# A nanobody against a bacterial ribosomal subunit interface protein

The starting nanobody lays its CDR3 loop across the strands of the target, a bacterial ribosomal subunit interface protein, while CDR2 reaches from a strand to the neighbouring helix. All structures and outcomes here are computed rather than measured.

Target sequence: MQIQINTDSNIDSGDKLIRHVEEEIASTLERFSDQVVSIEAHLSDQNAGKGGSGDKRCVLQARPTGQQPVAVTHNAATIDDACRGAAESMAHLLASRFGRLHETKGGDSIRHPHKDHPRTN

Starting binder: QVQLVESGGGLVQAGGSLRLSCAASGSSVHDNVMGWYRQAPGKQRELVAAIYGYDDEDYADSVKGRFTISRDNAKNTVYLQMNSLKPGDTAVYYCNLIELGLIPTKDYWGQGTQVTVSS

Predicted complex (target, then binder):
Amino acid sequence: MQIQINTDSNIDSGDKLIRHVEEEIASTLERFSDQVVSIEAHLSDQNAGKGGSGDKRCVLQARPTGQQPVAVTHNAATIDDACRGAAESMAHLLASRFGRLHETKGGDSIRHPHKDHPRTN
Amino acid sequence: QVQLVESGGGLVQAGGSLRLSCAASGSSVHDNVMGWYRQAPGKQRELVAAIYGYDDEDYADSVKGRFTISRDNAKNTVYLQMNSLKPGDTAVYYCNLIELGLIPTKDYWGQGTQVTVSS
């Protein structure tokens, strides 16, 4: 799973911030690493105003294997909080969608010889 | 060229309803992340609602249960239905489009429509 961080020019985007955000996203989404090819995070400041509520934005775009890209957004007072919120939202979205698809495929493929499975295990 | 045109703003009494429209051209509202933002004078622009490619919706806590985002793919248009309006909802409302699948991700903004809620 590859992670790319992109920032608007009005974001203080030193290497330390970029590495921190990348690590936060990687940690939160690590359990999906076999199902997701890439993550792109775009960090923006909706206003050049003061650090009030909701002026930093993190847009996460995920490319799941064999599915269309999905994206989530989260706004917060700081870049760190915006990224944490977006990563948590993406984790919830991916868990919900992959849980349904994965469970359906996994349930059918329980290793039993060539018949219906009348019991749950 | 992606263009977003908002309409439907105006003056409304508290407790009233209003529906905003955002007509998009040059990109698809179905295939992208569409959002409504608002900015009151002297305040930061804040996310109000967003709709995603799988029809997932996200709302600011201050508008949950009162506002509904939706889209009409045939008209390439996104709506914000605003019910139980309060004076605190007074702001300029902006439409936003985020193009999925592009890296770096590009977004576009409309010019805004004024909503004024009188008590």

Residues are numbered sequentially along each chain, without an antibody numbering scheme. Substitutions are always in the binder, and each mutant is compared with the parent sequence, the best design so far.

## The CDR3 tip and CDR1

P104G replaces a CDR3 proline that rests against target N6. The short version is likely worse binding. No reliable pose emerges, perhaps because glycine loosens a loop that proline holds in shape.

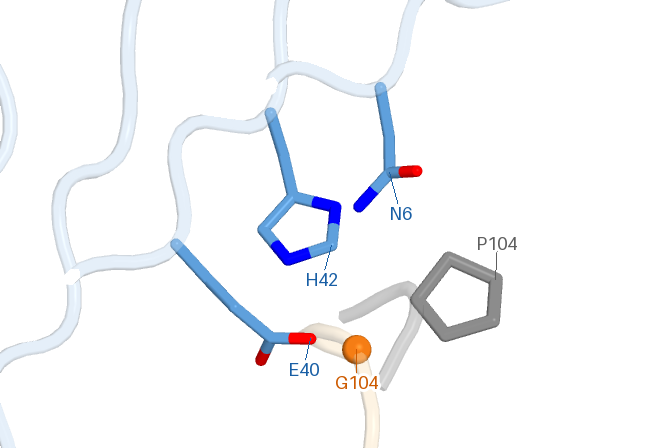
P104G near target N6, E40 and H42, with the old side chain gray, the new one orange and target residues blue. The close-ups each come from a single predicted structure, whose polar contacts are dashed; the discussion ignores those that don't recur across predictions.

V33F and G101D come together. V33 only grazes target A71, while the backbone of G101 hydrogen-bonds to target Q61. The pair is predicted to reduce affinity. Its placement is uncertain, and either the bulky ring or the new charge could be responsible.

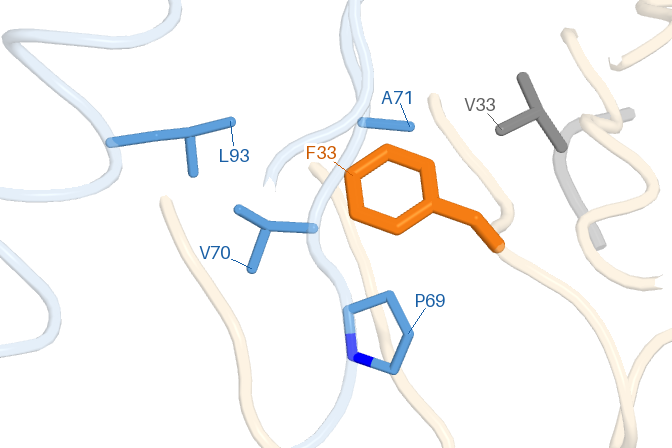
V33F beside target P69, V70, A71 and L93.

G101L changes that glycine alone, at its bond to target Q61. The model leaves this mutant less able to bind, with no dependable pose. The loop may need glycine's small size or backbone freedom here.

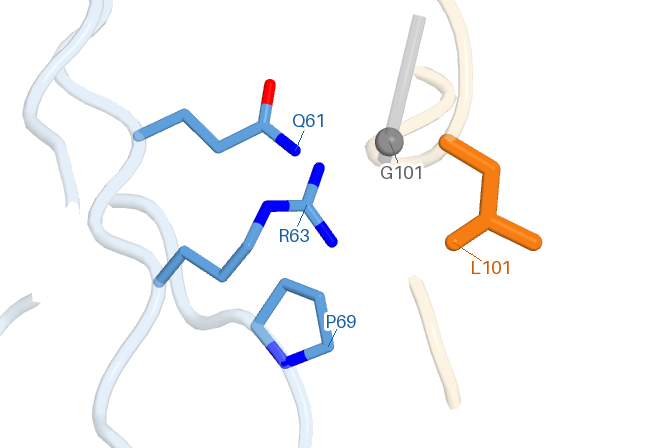
G101L near target Q61, R63 and P69.

## The CDR2 tyrosines

Y52T removes a ring that packs against target A71 and V72 and hydrogen-bonds to the backbone of T73. Modelled binding drops sharply. The complex cannot be placed with confidence, but threonine is probably too short to supply both packing and bond.

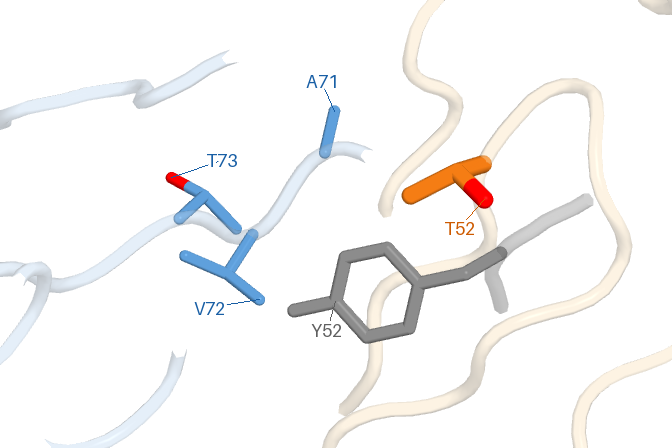
Y52T beside target A71, V72 and T73.

Y54Q replaces the tyrosine lying against target R97. Predicted engagement is reduced relative to the parent sequence. The pose is unsettled; glutamine offers polar groups but presumably misses the broad surface of the ring.

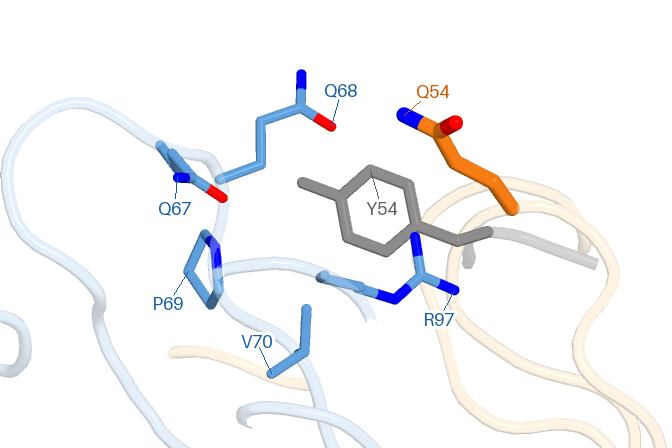
Y54Q laid onto the parent's pose, near target Q67, V70 and R97.

## CDR3 along the strands

I103N alters an isoleucine that packs against target E40. The likely result is worse binding. No clear arrangement emerges, though a nonpolar side chain may better suit the carbon stem of the glutamate.

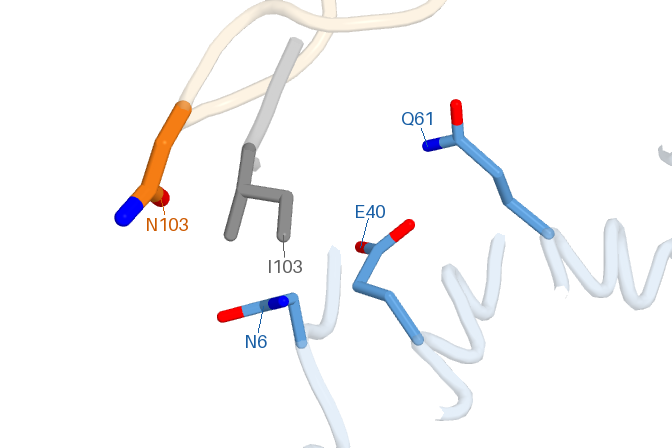
I103N laid onto the parent's pose, near target N6, E40 and Q61.

I103K puts a positive charge at the same contact with target E40. It is computed to be an affinity-reducing change, again without a trustworthy pose. An opposite charge nearby does not guarantee a useful salt bridge, and isoleucine's packing seems to matter more.

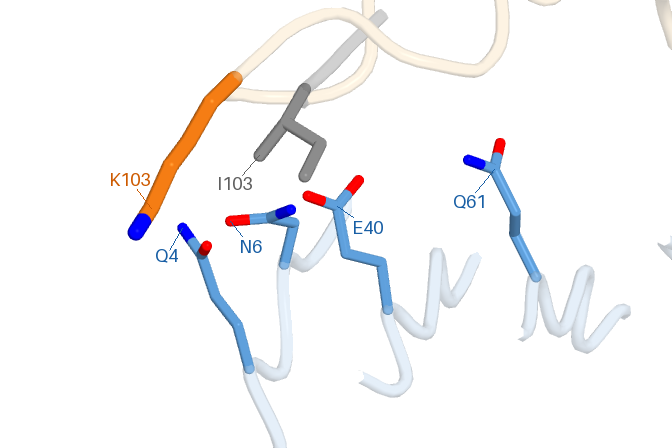
I103K near target Q4, N6, E40 and Q61.

I103N with P104H changes the neighbours that touch target E40 and N6. This mutant is expected to be less able to bind, and its position is unresolved. Since I103N is unfavorable alone, the histidine's share is unclear.

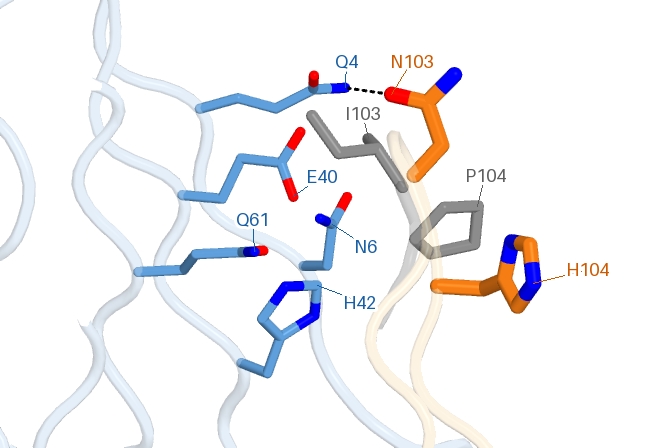
I103N and P104H near target N6, E40, H42 and Q61.

N96Y replaces an asparagine hydrogen-bonded to target R57. Binding falls steeply, per the model. There is no firm pose to inspect, but a large ring may crowd the base of CDR3.

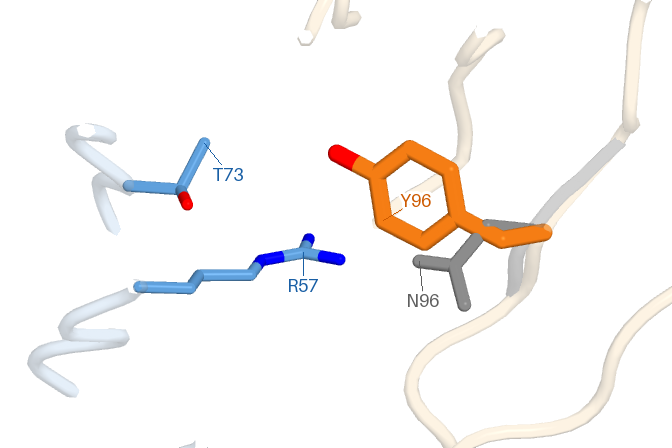
N96Y laid onto the parent's pose, near target R57 and T73.

P104I swaps the proline against target N6 for a branched hydrophobic residue. Modelled engagement is reduced, and no convincing pose results. With glycine also unfavorable, proline's constrained backbone looks more important than simple bulk.

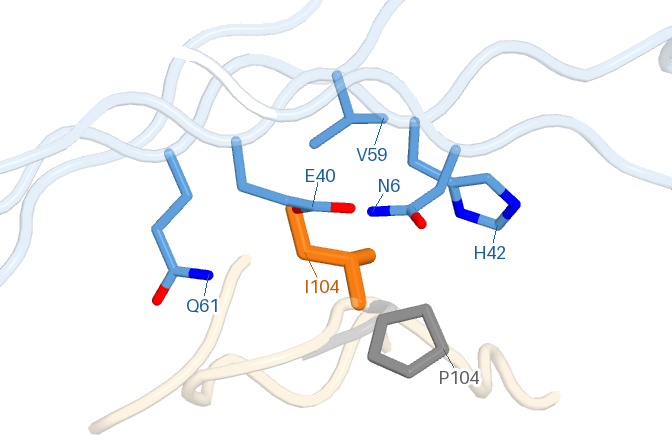
P104I laid onto the parent's pose, near target N6, E40 and H42.

## CDR2 and its surroundings

Y52M revisits the tyrosine touching target A71, V72 and T73. In short, binding is likely worse, and the placement is doubtful. The penalty is milder than with threonine, possibly because methionine keeps some packing despite lacking the ring and hydroxyl.

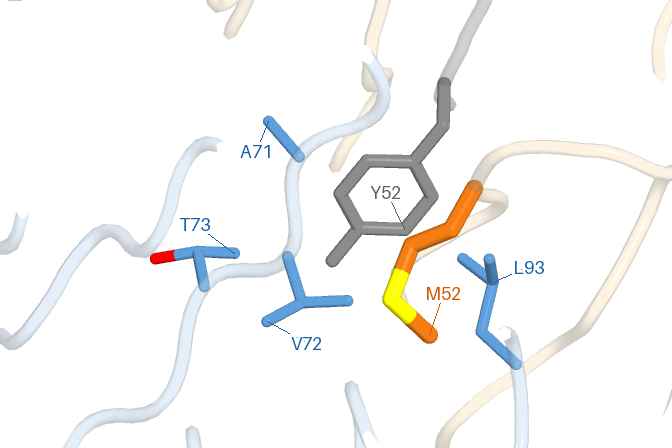
Y52M beside target A71, V72, T73 and L93.

D56Y replaces an aspartate that sits against L93 on the target helix. It is predicted to enhance affinity, and the mutant becomes the parent sequence. Y56 packs against target H92 and L93, where a ring plausibly suits the hydrophobic leucine better than a charge does.

Elsewhere, binder Y54 gains a hydrogen bond to target Q67 and contact with L93, and binder P104 meets target H42. Binder L100 leaves target Q61, and binder T105 loses its bonds to target E40.

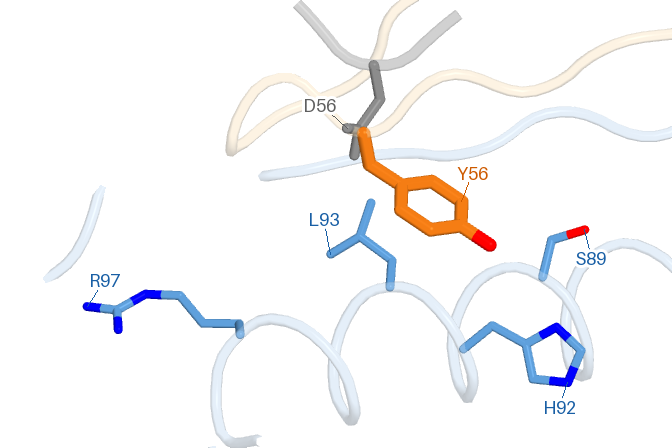
D56Y beside target S89, H92, L93 and R97.

G53K and N96W enlarge two residues that make only glancing contact in this parent, G53 with target V70 and L93, and N96 with target R57. The pair is expected to leave the binder far less able to bind. No credible pose is found. Crowding at position 96 would fit the N96Y result, but the lysine may contribute too.

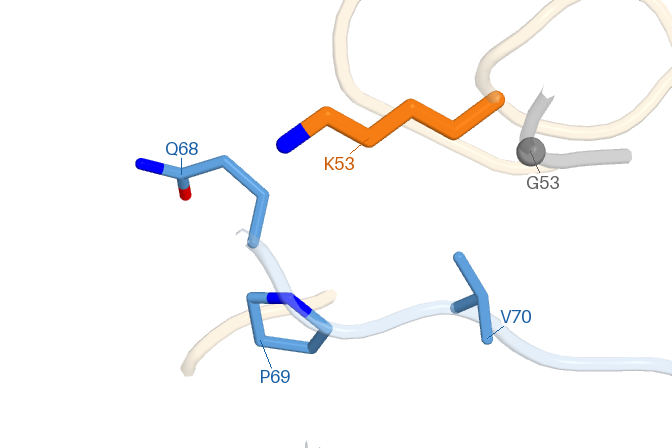
G53K laid onto the parent's pose, near target Q68, P69 and V70.

H30E changes a CDR1 histidine with no lasting target contact. Computed binding rises, and the substitution is carried forward. E30 makes no stable contact either, although binder P104 now packs against target N6. The contacts do not readily explain the gain.

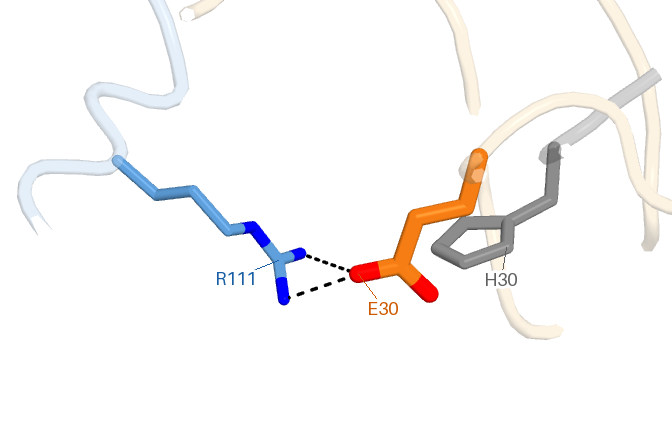
H30E with target R111.

D58E and L100V come together. D58 just brushes target T73, and L100 packs against target P69, V70 and A71. Predicted engagement improves, so both join the parent sequence. E58 hydrogen-bonds to target S89, and V100 keeps the leucine's partners. Binder Y56 adds contact with target S96, while binder P104 leaves target N6. Glutamate's longer reach is a plausible benefit, but neither substitution is tested alone.

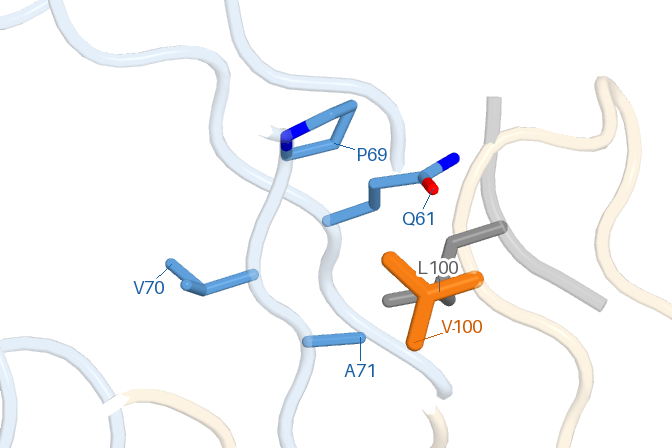
L100V beside target Q61, P69, V70 and A71.

## The contacts around target Q61 and Q67

G101T adds a branched side chain where the glycine backbone bonds to target Q61. The likely result is much worse binding. T101 holds no steady contact. The backbone of binder V100 now bonds to target Q61, but binder L102 loses its own bond there, and binder T105 loses its bonds to target H42. As with leucine and possibly aspartate, a side chain here appears to disturb the loop.

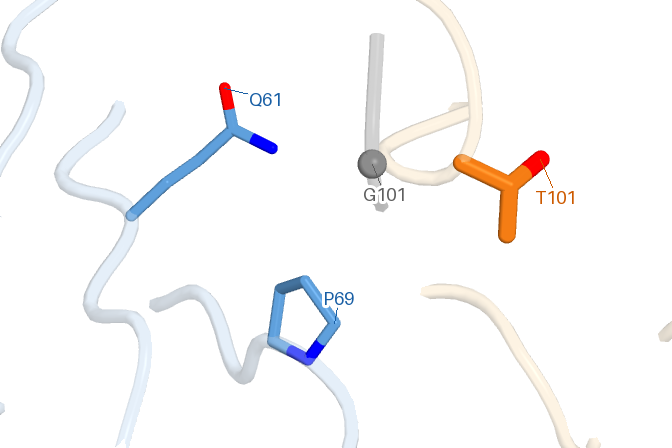
G101T near target Q61 and P69.

Y54F removes only the hydroxyl from a tyrosine that bonds to target Q67 and packs against V70, L93 and R97. The model finds a large reduction in affinity. F54 keeps that packing and also touches target P64 and Q67, but the hydrogen bond is gone. Binder I98 also loses target V59, and binder T105 its bonds to target H42. The hydroxyl may help position the whole binder; taken with Y54Q, this suggests that both ring and polar tip are needed.

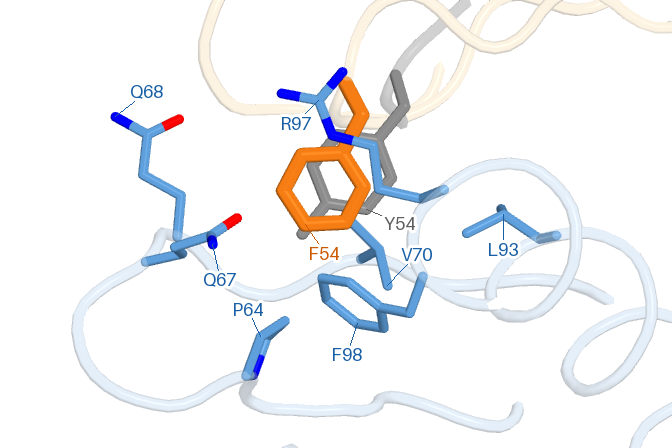
Y54F among target P64, Q67, V70, L93 and R97.

Y54V with L102R changes that same tyrosine, along with a leucine whose backbone bonds to target Q61. The mutant is predicted to be far less able to bind. R102 keeps the backbone bond, but V54 has no persistent contact and the binder shifts. Binder V33 and Y52 now pack against target T73, and binder E58 trades target S89 for H74. Binder Y52 and Y56 lose target L93 and S96, respectively. Losing the tyrosine probably releases the helix, though the arginine's role is not isolated.

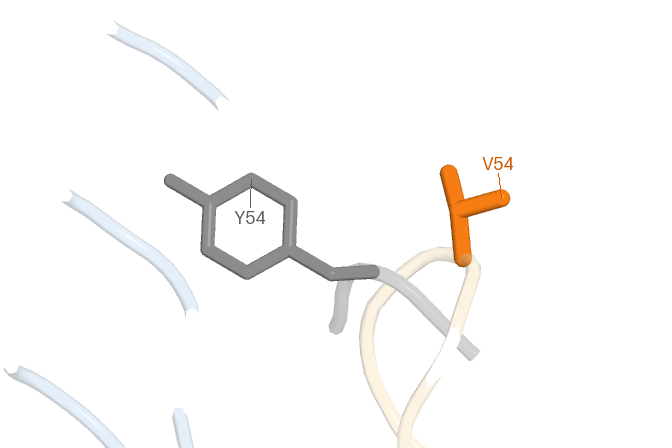
Y54V, with the parent laid onto the new pose and no target residue close enough to draw.

## The whole interface

The best design carries H30E, D56Y, D58E and L100V. It is predicted to bind far better than the starting design, with moderate confidence in the modelled interface.

Final binder: QVQLVESGGGLVQAGGSLRLSCAASGSSVEDNVMGWYRQAPGKQRELVAAIYGYDYEEYADSVKGRFTISRDNAKNTVYLQMNSLKPGDTAVYYCNLIEVGLIPTKDYWGQGTQVTVSS

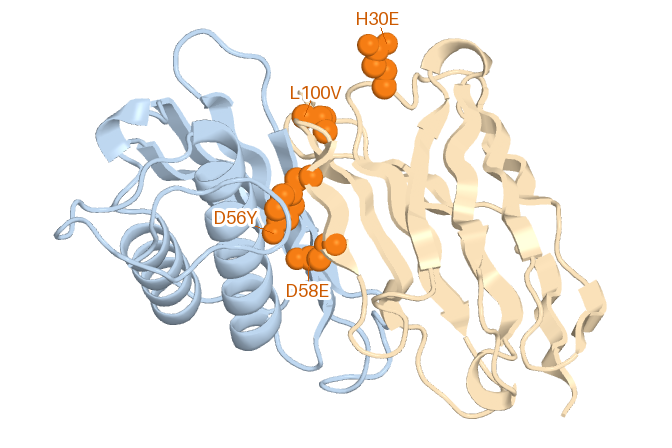
The final complex, with the target pale blue, the binder pale orange and the changed side chains as orange spheres.

The predictions favor tyrosines at binder positions 52, 54 and 56, gathered around target L93. Y52 also bonds to the target's T73 backbone, Y54 bonds to target Q67, and Y56 covers target H92 and S96. Glutamate at 58, reaching target S89, and valine at 100 are favored as a pair. Glutamate at 30 is favored without a clear structural reason.

Across the strands, the model prefers glycine at 101, isoleucine at 103 and proline at 104. That loop presents backbone bonds to target Q61 and sets binder T105 against target H42. Binder D107 and R45 form salt bridges with target R57 and D55, respectively, though neither position is varied.

The predictions argue against replacing the tyrosine at 52 or 54, even with phenylalanine at 54. They also disfavor side chains at 101, polar or charged residues at 103, loss of the proline at 104 and large aromatics at 96.